Mutating a nanobody against a Giovannonibacteria protein

A tyrosine on a β-strand, next to a helix bearing both isoleucines and glutamates, marks this site. The target is an ATPase/histidine kinase/DNA gyrase B/HSP90 domain protein from Candidatus Giovannonibacteria, possibly just one domain of it, and the binder is a nanobody.

Target sequence: MKKILIIDDDRDFSRLLIGLLSKKYKIFAAYDGEEGLLKTNEIKPDLIILDLKMPKMNGIEFLKKIQTGNQTGELPIPILIVSNLDDTEKISEGIALGVRGYIIKSEENFLTIEQDIDRILL

Starting nanobody: QVQLQESGGGLVQAGGSLRLSCAASAASISKYIMGWYRQAPGKERAAAAAASLSGKATAADSVKGRFTISRDNAKNTVYLQMNSLKPEDTAVYYCAAGDLKRAGFAYWGQGTQVTVSS

Computed backbone of the complex, before any changes:
């Protein structure tokens, strides 16, 4: 079963994603970027779902740290950004850092989130 | 739905410059995150640059300082200025648009070939 790490300080959002995805995937959660780095090394997930606004270490800082640790300069694991509408500047920065895609947090987009994840993992 | 067509590719000597254009039709680019991607022979397609709705530009580390994305919403066009070109930049370059109702980039151009000779 493919492993997904959700890195987002919004616990309600993480619970929503776990409810949507746990039938098909093994889901882990981290609630800030520092915890996310530690869990990435521990779990070795097949996909990271990453929020951009978080305390301690934001999502862009997380991306830069994971990229710098990779000898190829590429992201070592597929990363899907989740973000609010207000963050299109940070989304475009994440795209340039090599994320696989992005999802704007909305009820409409969550109806298709499993299909988006399946295209990456299956 | 927005339709995208790239132009401006071609053959160029190393150290040279090219400016790619991406003309959009059927919808305004003002509501899309815009990106340029490239696919080198034998490699997966990778982002080269992206521009936010406000036009803030970001380039991938591999091309930072050499490539600049820009958008002209009035002309419904996105550009990629490519300077100090290297043979490693040889690829098919794709324009992409991502709306805020769907995950990721859903609209793609057909691509334009850039070949950088040494």
């Amino acid at each position: 079963m493919k492993k997904i790490l959700i890195i987002d300080d919004d616990r309600d959002f993480s619970r929503l994603l776990i409810g949507l995805l746990s039938k098909k995937y093994k889901i882990f959660a981290a609630y800030d970027g520092e915890e996310g780095l530690l869990k990435t090394n521990e779990i070795k997930p097949d996909l990271i779902i990453l929020d951009l606004k978080m305390p301690k270490m934001n999502g862009i800082e997380f991306l830069k740290k994971i990229q710098t640790g990779n000898q190829t300069g590429e992201l070592p694991i597929p990363i899907l950004i989740v973000s609010n509408l207000d963050d299109t500047e940070k989304i475009s920065e994440g795209i340039a850092l090599g994320v696989r895609g992005y999802i704007i947090k909305s009820e409409e987009n969550f109806l298709t989130i499993e299909q988006d994840i399946d295209r990456i993992l299956l | 739905q927005v339709q995208l067509q790239e132009s401006g590719g071609g053959l160029v000597q190393a150290g040279g410059s090219l400016r790619l254009s991406c003309a959009a039709s059927a919808a305004s680019i003002s509501k899309y995150i815009m990106g340029w991607y490239r696919q080198a022979p034998g490699k997966e397609r990778a982002a080269a640059a992206a521009a936010s709705l406000s036009g803030k530009a970001t380039a991938a580390d591999s091309v930072k300082g050499r490539f600049t994305i820009s958008r002209d919403n009035a002309k419904n066009t996105v550009y990629l200025q490519m300077n100090s070109l290297k043979p490693e930049d040889t690829a098919v370059y794709y324009c992409a648009a991502g709306d805020l109702k769907r995950a990721g980039f859903a609209y793609w151009g057909q691509g334009t070939q850039v070949t950088v000779s040494s």

Numbering runs sequentially along each chain, without an antibody scheme. All structures and outcomes were computed, and none was confirmed by experiment. Every mutation was made in the nanobody and judged against the incumbent, the best design up to that point.

Trial 1. G98D changed a CDR3 glycine whose backbone hydrogen-bonded to target Tyr102. One would expect this variant to bind far more weakly than the incumbent, the starting design. It had no reliable placement on the target. Glycine probably allowed a close approach to the tyrosine that left no room for a charged side chain.

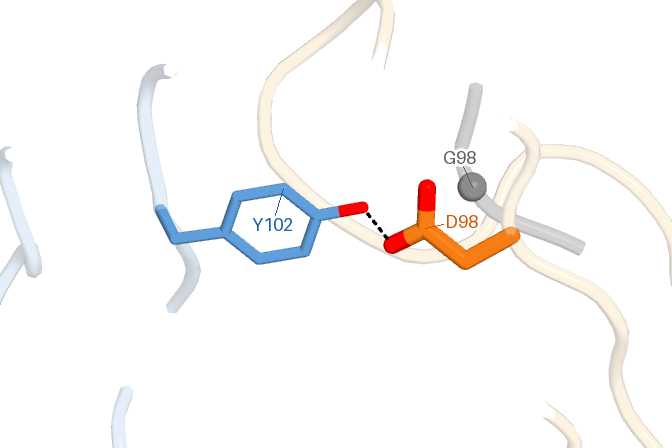
G98D beside target Tyr102, with the old side chain gray, the new one orange and target residues blue. Only one of the repeated predictions is pictured each time, with dashes for its possible hydrogen bonds; only those that persist from model to model count as bonds in the text.

Trial 2. A103I enlarged a CDR3 alanine that rested against target Ile103. The predicted verdict for binding was essentially no change, and the incumbent stayed. The new side chain kept that contact and reached target Asp116. There was evidently room for it, but a hydrocarbon probably gained little from meeting a carboxylate.

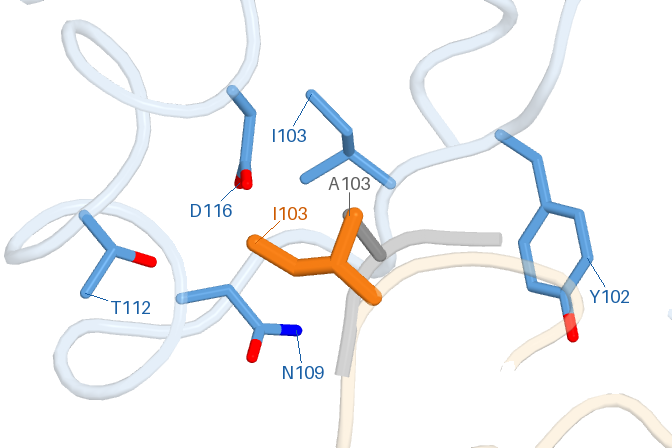
A103I with target Tyr102, Ile103, Asn109 and Asp116.

Trial 3. L53I+K101R+R102K altered CDR2 Leu53, which lay against target Thr88, and two CDR3 residues: Lys101 grazed target Asn109, and Arg102 grazed target Tyr102 and Asn109. Predicted affinity was reduced, and the set was dropped. Ile53 only brushed Thr88, while the swapped basic residues stayed marginal. The looser fit at 53 may have mattered, but no mutation was tested alone.

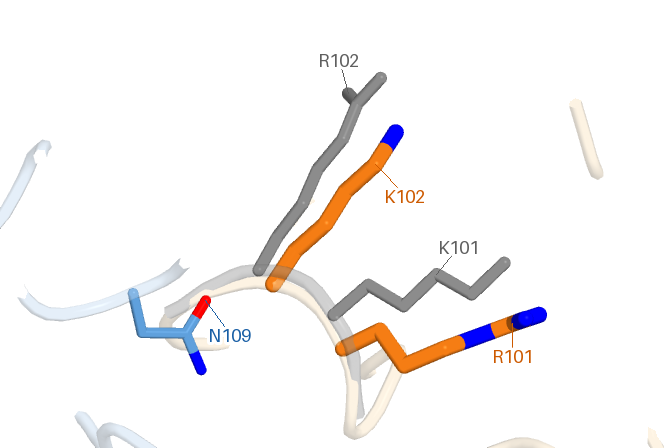
K101R and R102K near target Asn109.

Trial 4. I33E replaced a CDR1 isoleucine seated against target Thr88, Ile91 and Tyr102. The change sharply decreased modelled affinity and was discarded. No dependable complex emerged. The likely cost was burying a carboxylate in a largely nonpolar patch, with no positive charge to compensate for the water it shed.

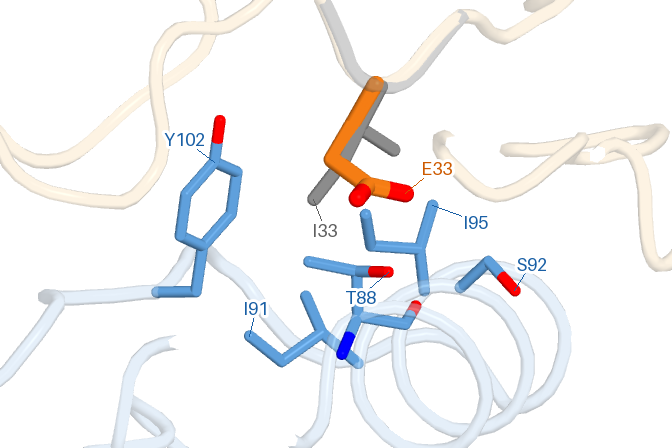
I33E, laid onto the earlier design's pose, among target Thr88, Ile91, Ser92, Ile95 and Tyr102.

Trial 5. T58F substituted a CDR2 threonine that touched Glu93 and Ala96 on the target helix. One would expect the variant to bind much more tightly, and it became the incumbent. Phe58 lay across target Glu89, Ser92 and Glu93, and binder Ser52 gained a backbone hydrogen bond with Ser92. Glutamates have nonpolar stems beneath their charged tips, and the broad ring plausibly covered these while settling CDR2 against the helix.

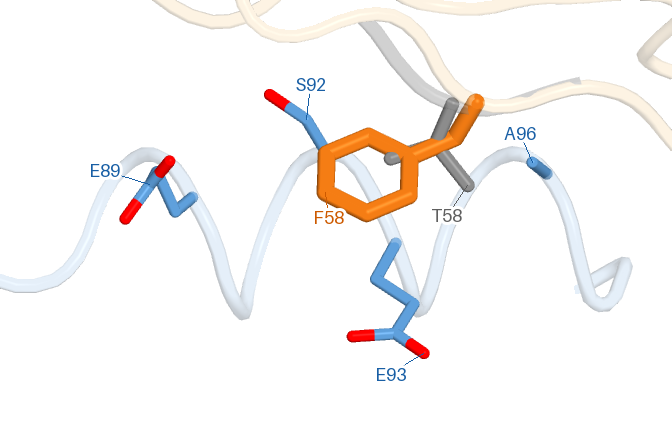
T58F with target Glu89, Ser92, Glu93 and Ala96.

Trial 6. S54N lengthened a CDR2 serine that, in the new incumbent, made only glancing contact with target Glu89. The computed verdict was no real change, so serine was retained. Asn54 did hydrogen-bond to Glu89. Such a bond competes with water, which may explain why it brought no clear gain here.

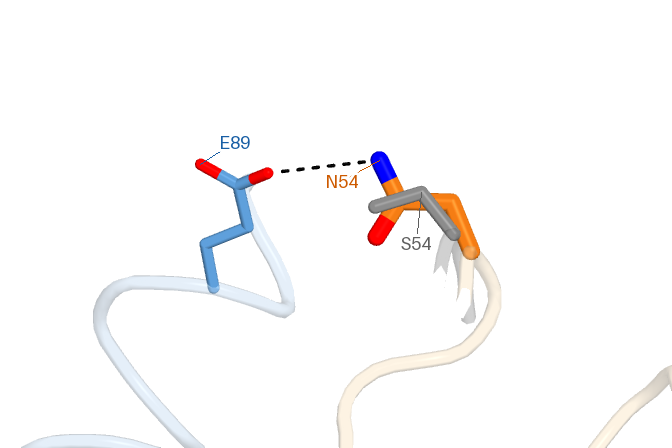
S54N beside target Glu89.

Trial 7. S52T+S54G+D99Y touched two loops. In CDR2, Ser52 met target Glu89 and shared a backbone hydrogen bond with Ser92, and Ser54 brushed Glu89. In CDR3, the backbone of Asp99 hydrogen-bonded to target Tyr102. Predicted affinity was greatly reduced, and the set was rejected. The variant could not be placed with confidence. Crowding at 52 or 99, or a floppier loop at 54, could each have contributed.

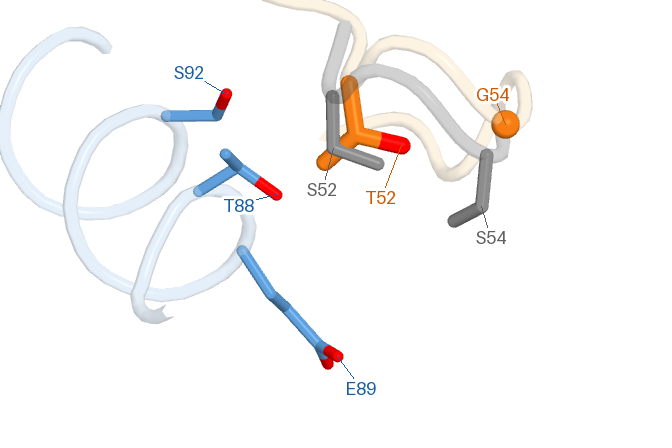
S52T and S54G with target Thr88, Glu89 and Ser92.

Trial 8. F58K put a positive charge in place of the CDR2 ring that covered target Glu89, Ser92 and Glu93. The change greatly decreased predicted affinity, and Phe58 stayed. Lys58 formed a salt bridge with Glu93 and still touched Ser92 but lost Glu89, while binder Ser52 picked up target Thr88. Although the helix was acidic, an ion pair apparently could not replace the ring's flat contact surface.

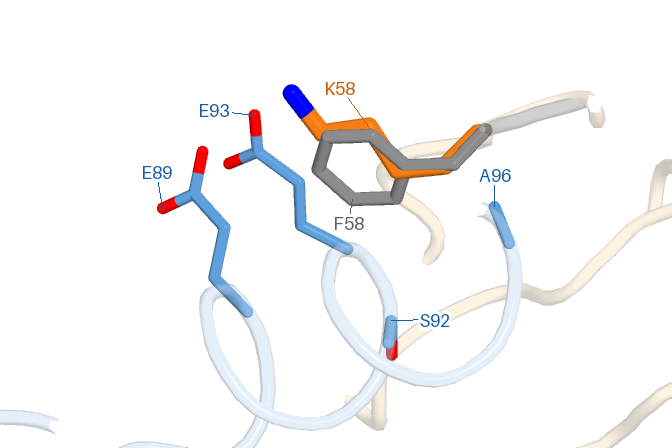
F58K with target Glu89, Ser92, Glu93 and Ala96.

Trial 9. L53P+L100G+A103P changed CDR2 Leu53, which touched target Thr88, CDR3 Leu100, which touched target Leu85 and Thr88, and CDR3 Ala103, which touched target Ile103. One would expect tighter binding from this variant, and all three mutations entered the incumbent. Pro53 kept the Thr88 contact. Gly100 made a backbone-to-backbone hydrogen bond with target Ile104, and its backbone also bonded to Asn109. Pro103 paired its backbone with that of target Tyr102 and leaned on Asp116. Binder Ile33 and Lys101 gained contact with target Tyr102 and Asn109, respectively. Glycine's freedom and proline's rigidity may together have fitted CDR3 to the strand, though the credit could not be divided among the three.

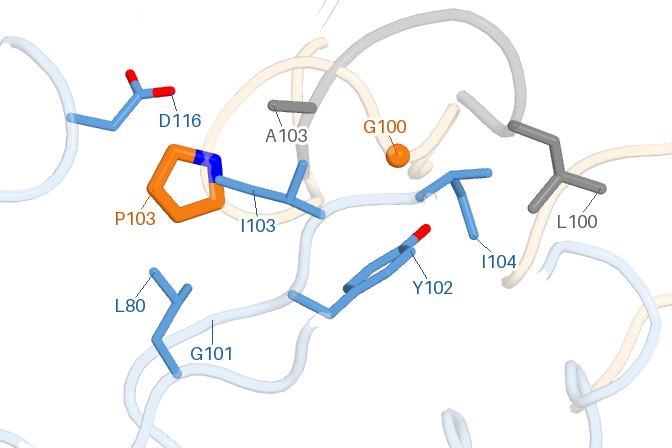
L100G and A103P, with the old binder laid onto the new pose, near target Leu80, Tyr102, Ile103, Ile104 and Asp116.

Trial 10. I33L moved the branch point of the CDR1 side chain that now contacted target Thr88, Ile91, Ser92 and Tyr102. The predicted verdict was impairment, and isoleucine was kept. Leu33 lost Thr88. In CDR3, Lys101 lost its hold on target Asn109, and Pro103 its backbone pairing with Tyr102. Since the two side chains are similarly nonpolar, the patch appeared to select for shape as well.

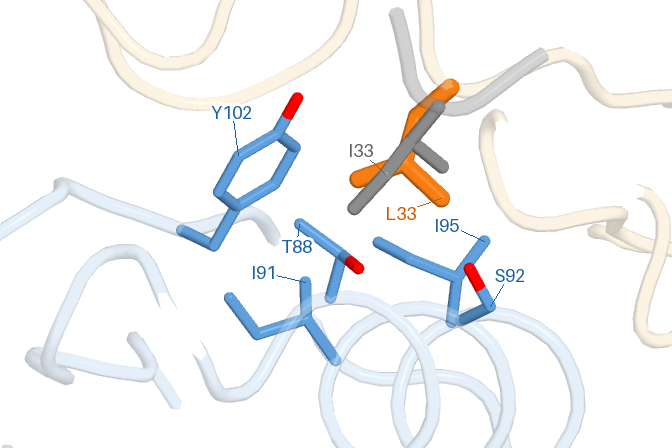
I33L among target Thr88, Ile91, Ser92, Ile95 and Tyr102.

Trial 11. K56I+F58V+K101R replaced CDR2 Lys56, which lay along target Glu89, CDR2 Phe58, which spanned Glu89, Ser92 and Glu93, and CDR3 Lys101, which rested on target Asn109. Modelled affinity was heavily reduced, and nothing was carried forward. Ile56 still met Glu89, but Val58 traded it for Ala96, and Arg101 only skimmed Asn109 and Asp116. Binder Ser52 gained target Thr88, and Pro103 lost its backbone pairing. Removing the ring was a plausible cause, given trial 8, but was not isolated here.

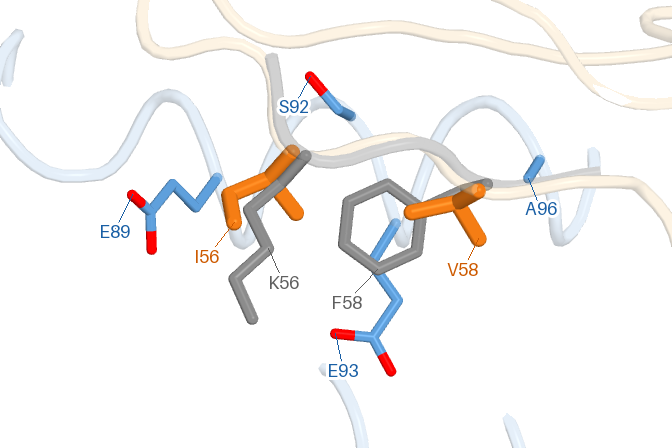
F58V and K56I with target Glu89, Ser92, Glu93 and Ala96.

Trial 12. F58L exchanged the CDR2 ring over target Glu89, Ser92 and Glu93 for an aliphatic side chain. The change steeply decreased computed affinity and was set aside. Leu58 reached Ser92 and Glu93 but not Glu89, and binder Pro103 again lost its pairing with target Tyr102. Nonpolar character alone thus seemed insufficient. Threonine, lysine, valine and leucine had all missed Glu89, suggesting that the ring's breadth mattered.

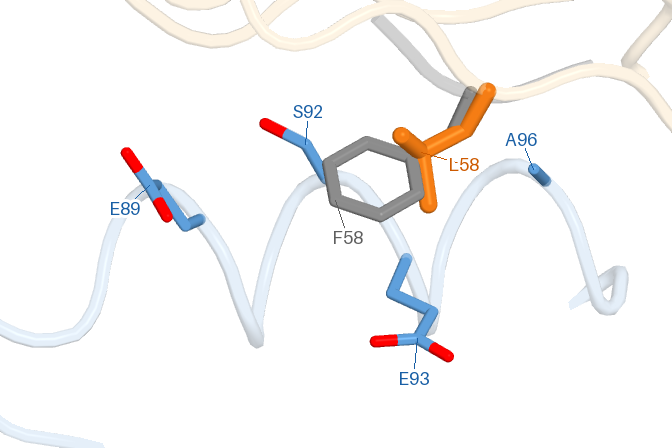
F58L with target Glu89, Ser92, Glu93 and Ala96.

Trial 13. S54N was tried again in CDR2, where Ser54 now followed a proline and hydrogen-bonded to target Glu89. One would expect this variant to bind more tightly, and it took over as the incumbent. Asn54 kept the hydrogen bond, binder Ser52 gained target Thr88, and binder Arg102 formed a salt bridge with target Asp116. The local contact did not explain the difference from trial 6. The mutations from trial 9 may have positioned the loops so that asparagine fitted better.

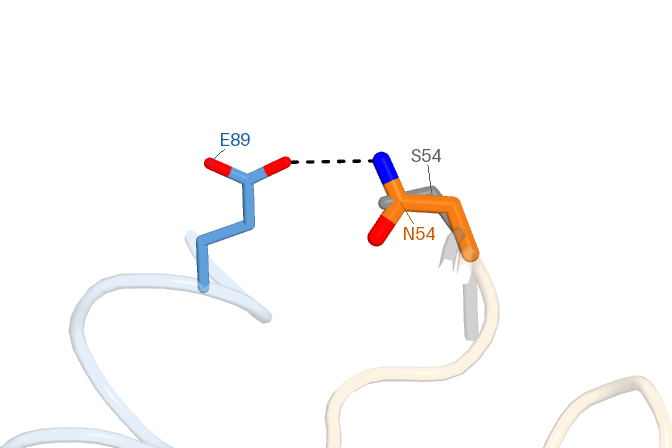
S54N next to target Glu89.

Trial 14. F105Q made a polar residue of the CDR3 phenylalanine that sat against target Ile95 and Tyr102. The predicted verdict was severe impairment, so the ring was retained. Gln105 found no stable partner, and the nanobody shifted. Its framework Tyr37 moved onto target Ser92, Ile95 and Ala96, while its Ile33 lost Thr88 and Tyr102 and its Ala47 lost Ile95. Phe105 probably anchored the orientation by bridging helix and strand.

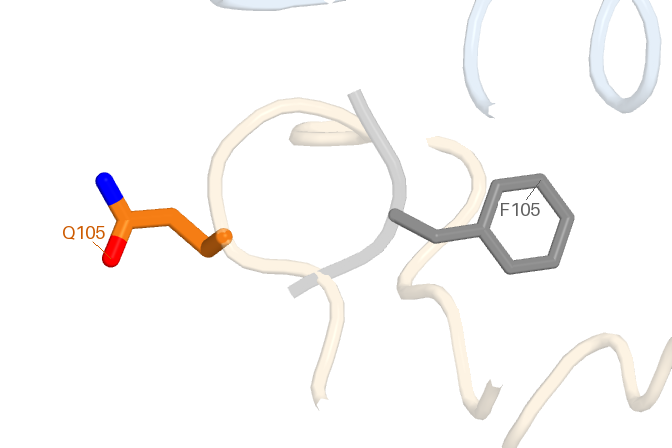
F105Q, with the old binder laid onto the new pose and no target residue close enough to be drawn.

Trial 15. I33S+F58R+D99L spanned all three CDRs. Binder Ile33 had contacted target Thr88, Ile91 and Tyr102, Phe58 had covered Glu89, Ser92 and Glu93, and Asp99 had lightly touched Tyr102 and Ile104. Predicted affinity was drastically reduced, and the incumbent stood. No trustworthy binding arrangement was found. Positions 33 and 58 had each proved sensitive alone, so losing both side chains was a likely cause, with the role of D99L unknown.

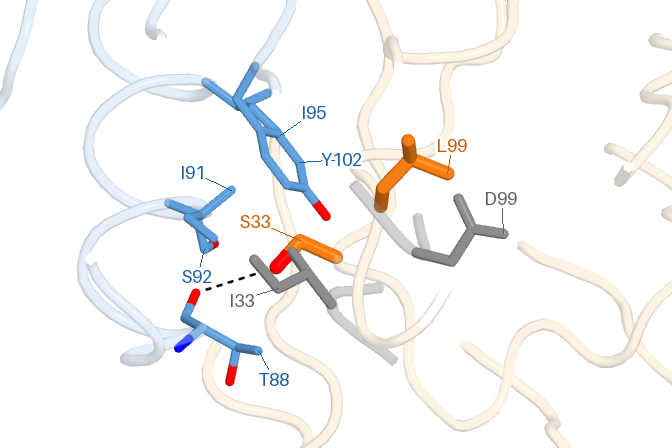
I33S and D99L with target Thr88, Ile91, Ser92, Ile95 and Tyr102.

Trial 16. A50S added a hydroxyl to a CDR2 alanine nestled against target Ser92 and Ile95. The change did not appreciably alter predicted affinity and was not adopted. Ser50 kept both contacts and hydrogen-bonded to the backbone of Ser92. That bond may have just repaid the cost of taking the hydroxyl out of water.

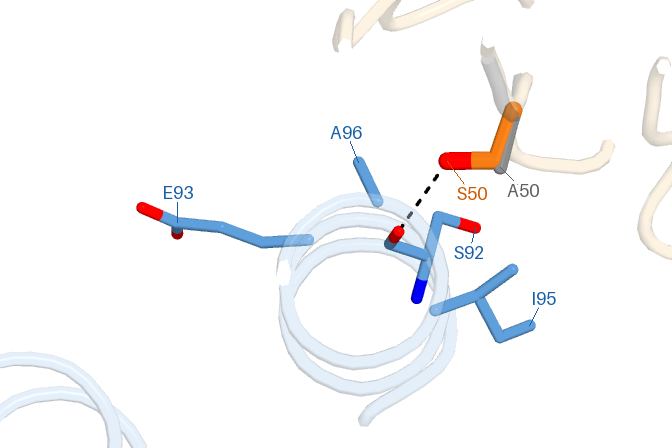
A50S with target Ser92, Glu93, Ile95 and Ala96.

The best design overall came from trial 13 and carried L53P+S54N+T58F+L100G+A103P. It was predicted to bind far better than the start, with a confidently modelled interface.

Final nanobody: QVQLQESGGGLVQAGGSLRLSCAASAASISKYIMGWYRQAPGKERAAAAAASPNGKAFAADSVKGRFTISRDNAKNTVYLQMNSLKPEDTAVYYCAAGDGKRPGFAYWGQGTQVTVSS

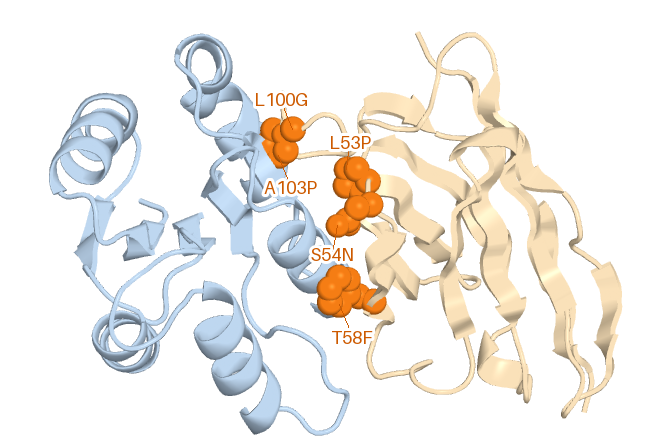
The whole final complex, with the target pale blue, the binder pale orange and side chains that differ from the start as orange spheres.

The predictions favored a binder that gripped the target's helix and strand together with well-shaped nonpolar side chains. Binder Ile33 fitted against target Thr88, Ile91 and Tyr102, Phe105 bridged Ile95 and Tyr102, and Phe58 covered Glu89, Ser92 and Glu93. Small residues at binder positions 47 and 50 lay against target Ile95, with alanine or serine acceptable at 50.

Along the strand, the predictions favored backbone hydrogen bonding from CDR3, with glycine at 98 and, as a set with Pro53, Gly100 and Pro103. In the final model, Pro103 also nestled against target Leu80, Ile103, Asp116 and Ile120. Polar contacts appeared to play a supporting role: binder Asn54 with target Glu89, helpful only in the later background, binder Asp61 with target Gln67, and binder Arg102 with target Asp116, though close to the like-charged Arg119.

The predictions argued against acidic residues at binder positions 33 and 98, leucine at 33, glutamine at 105, and smaller or charged replacements for the ring at 58. An added hydrogen bond or salt bridge did not by itself ensure a better predicted design.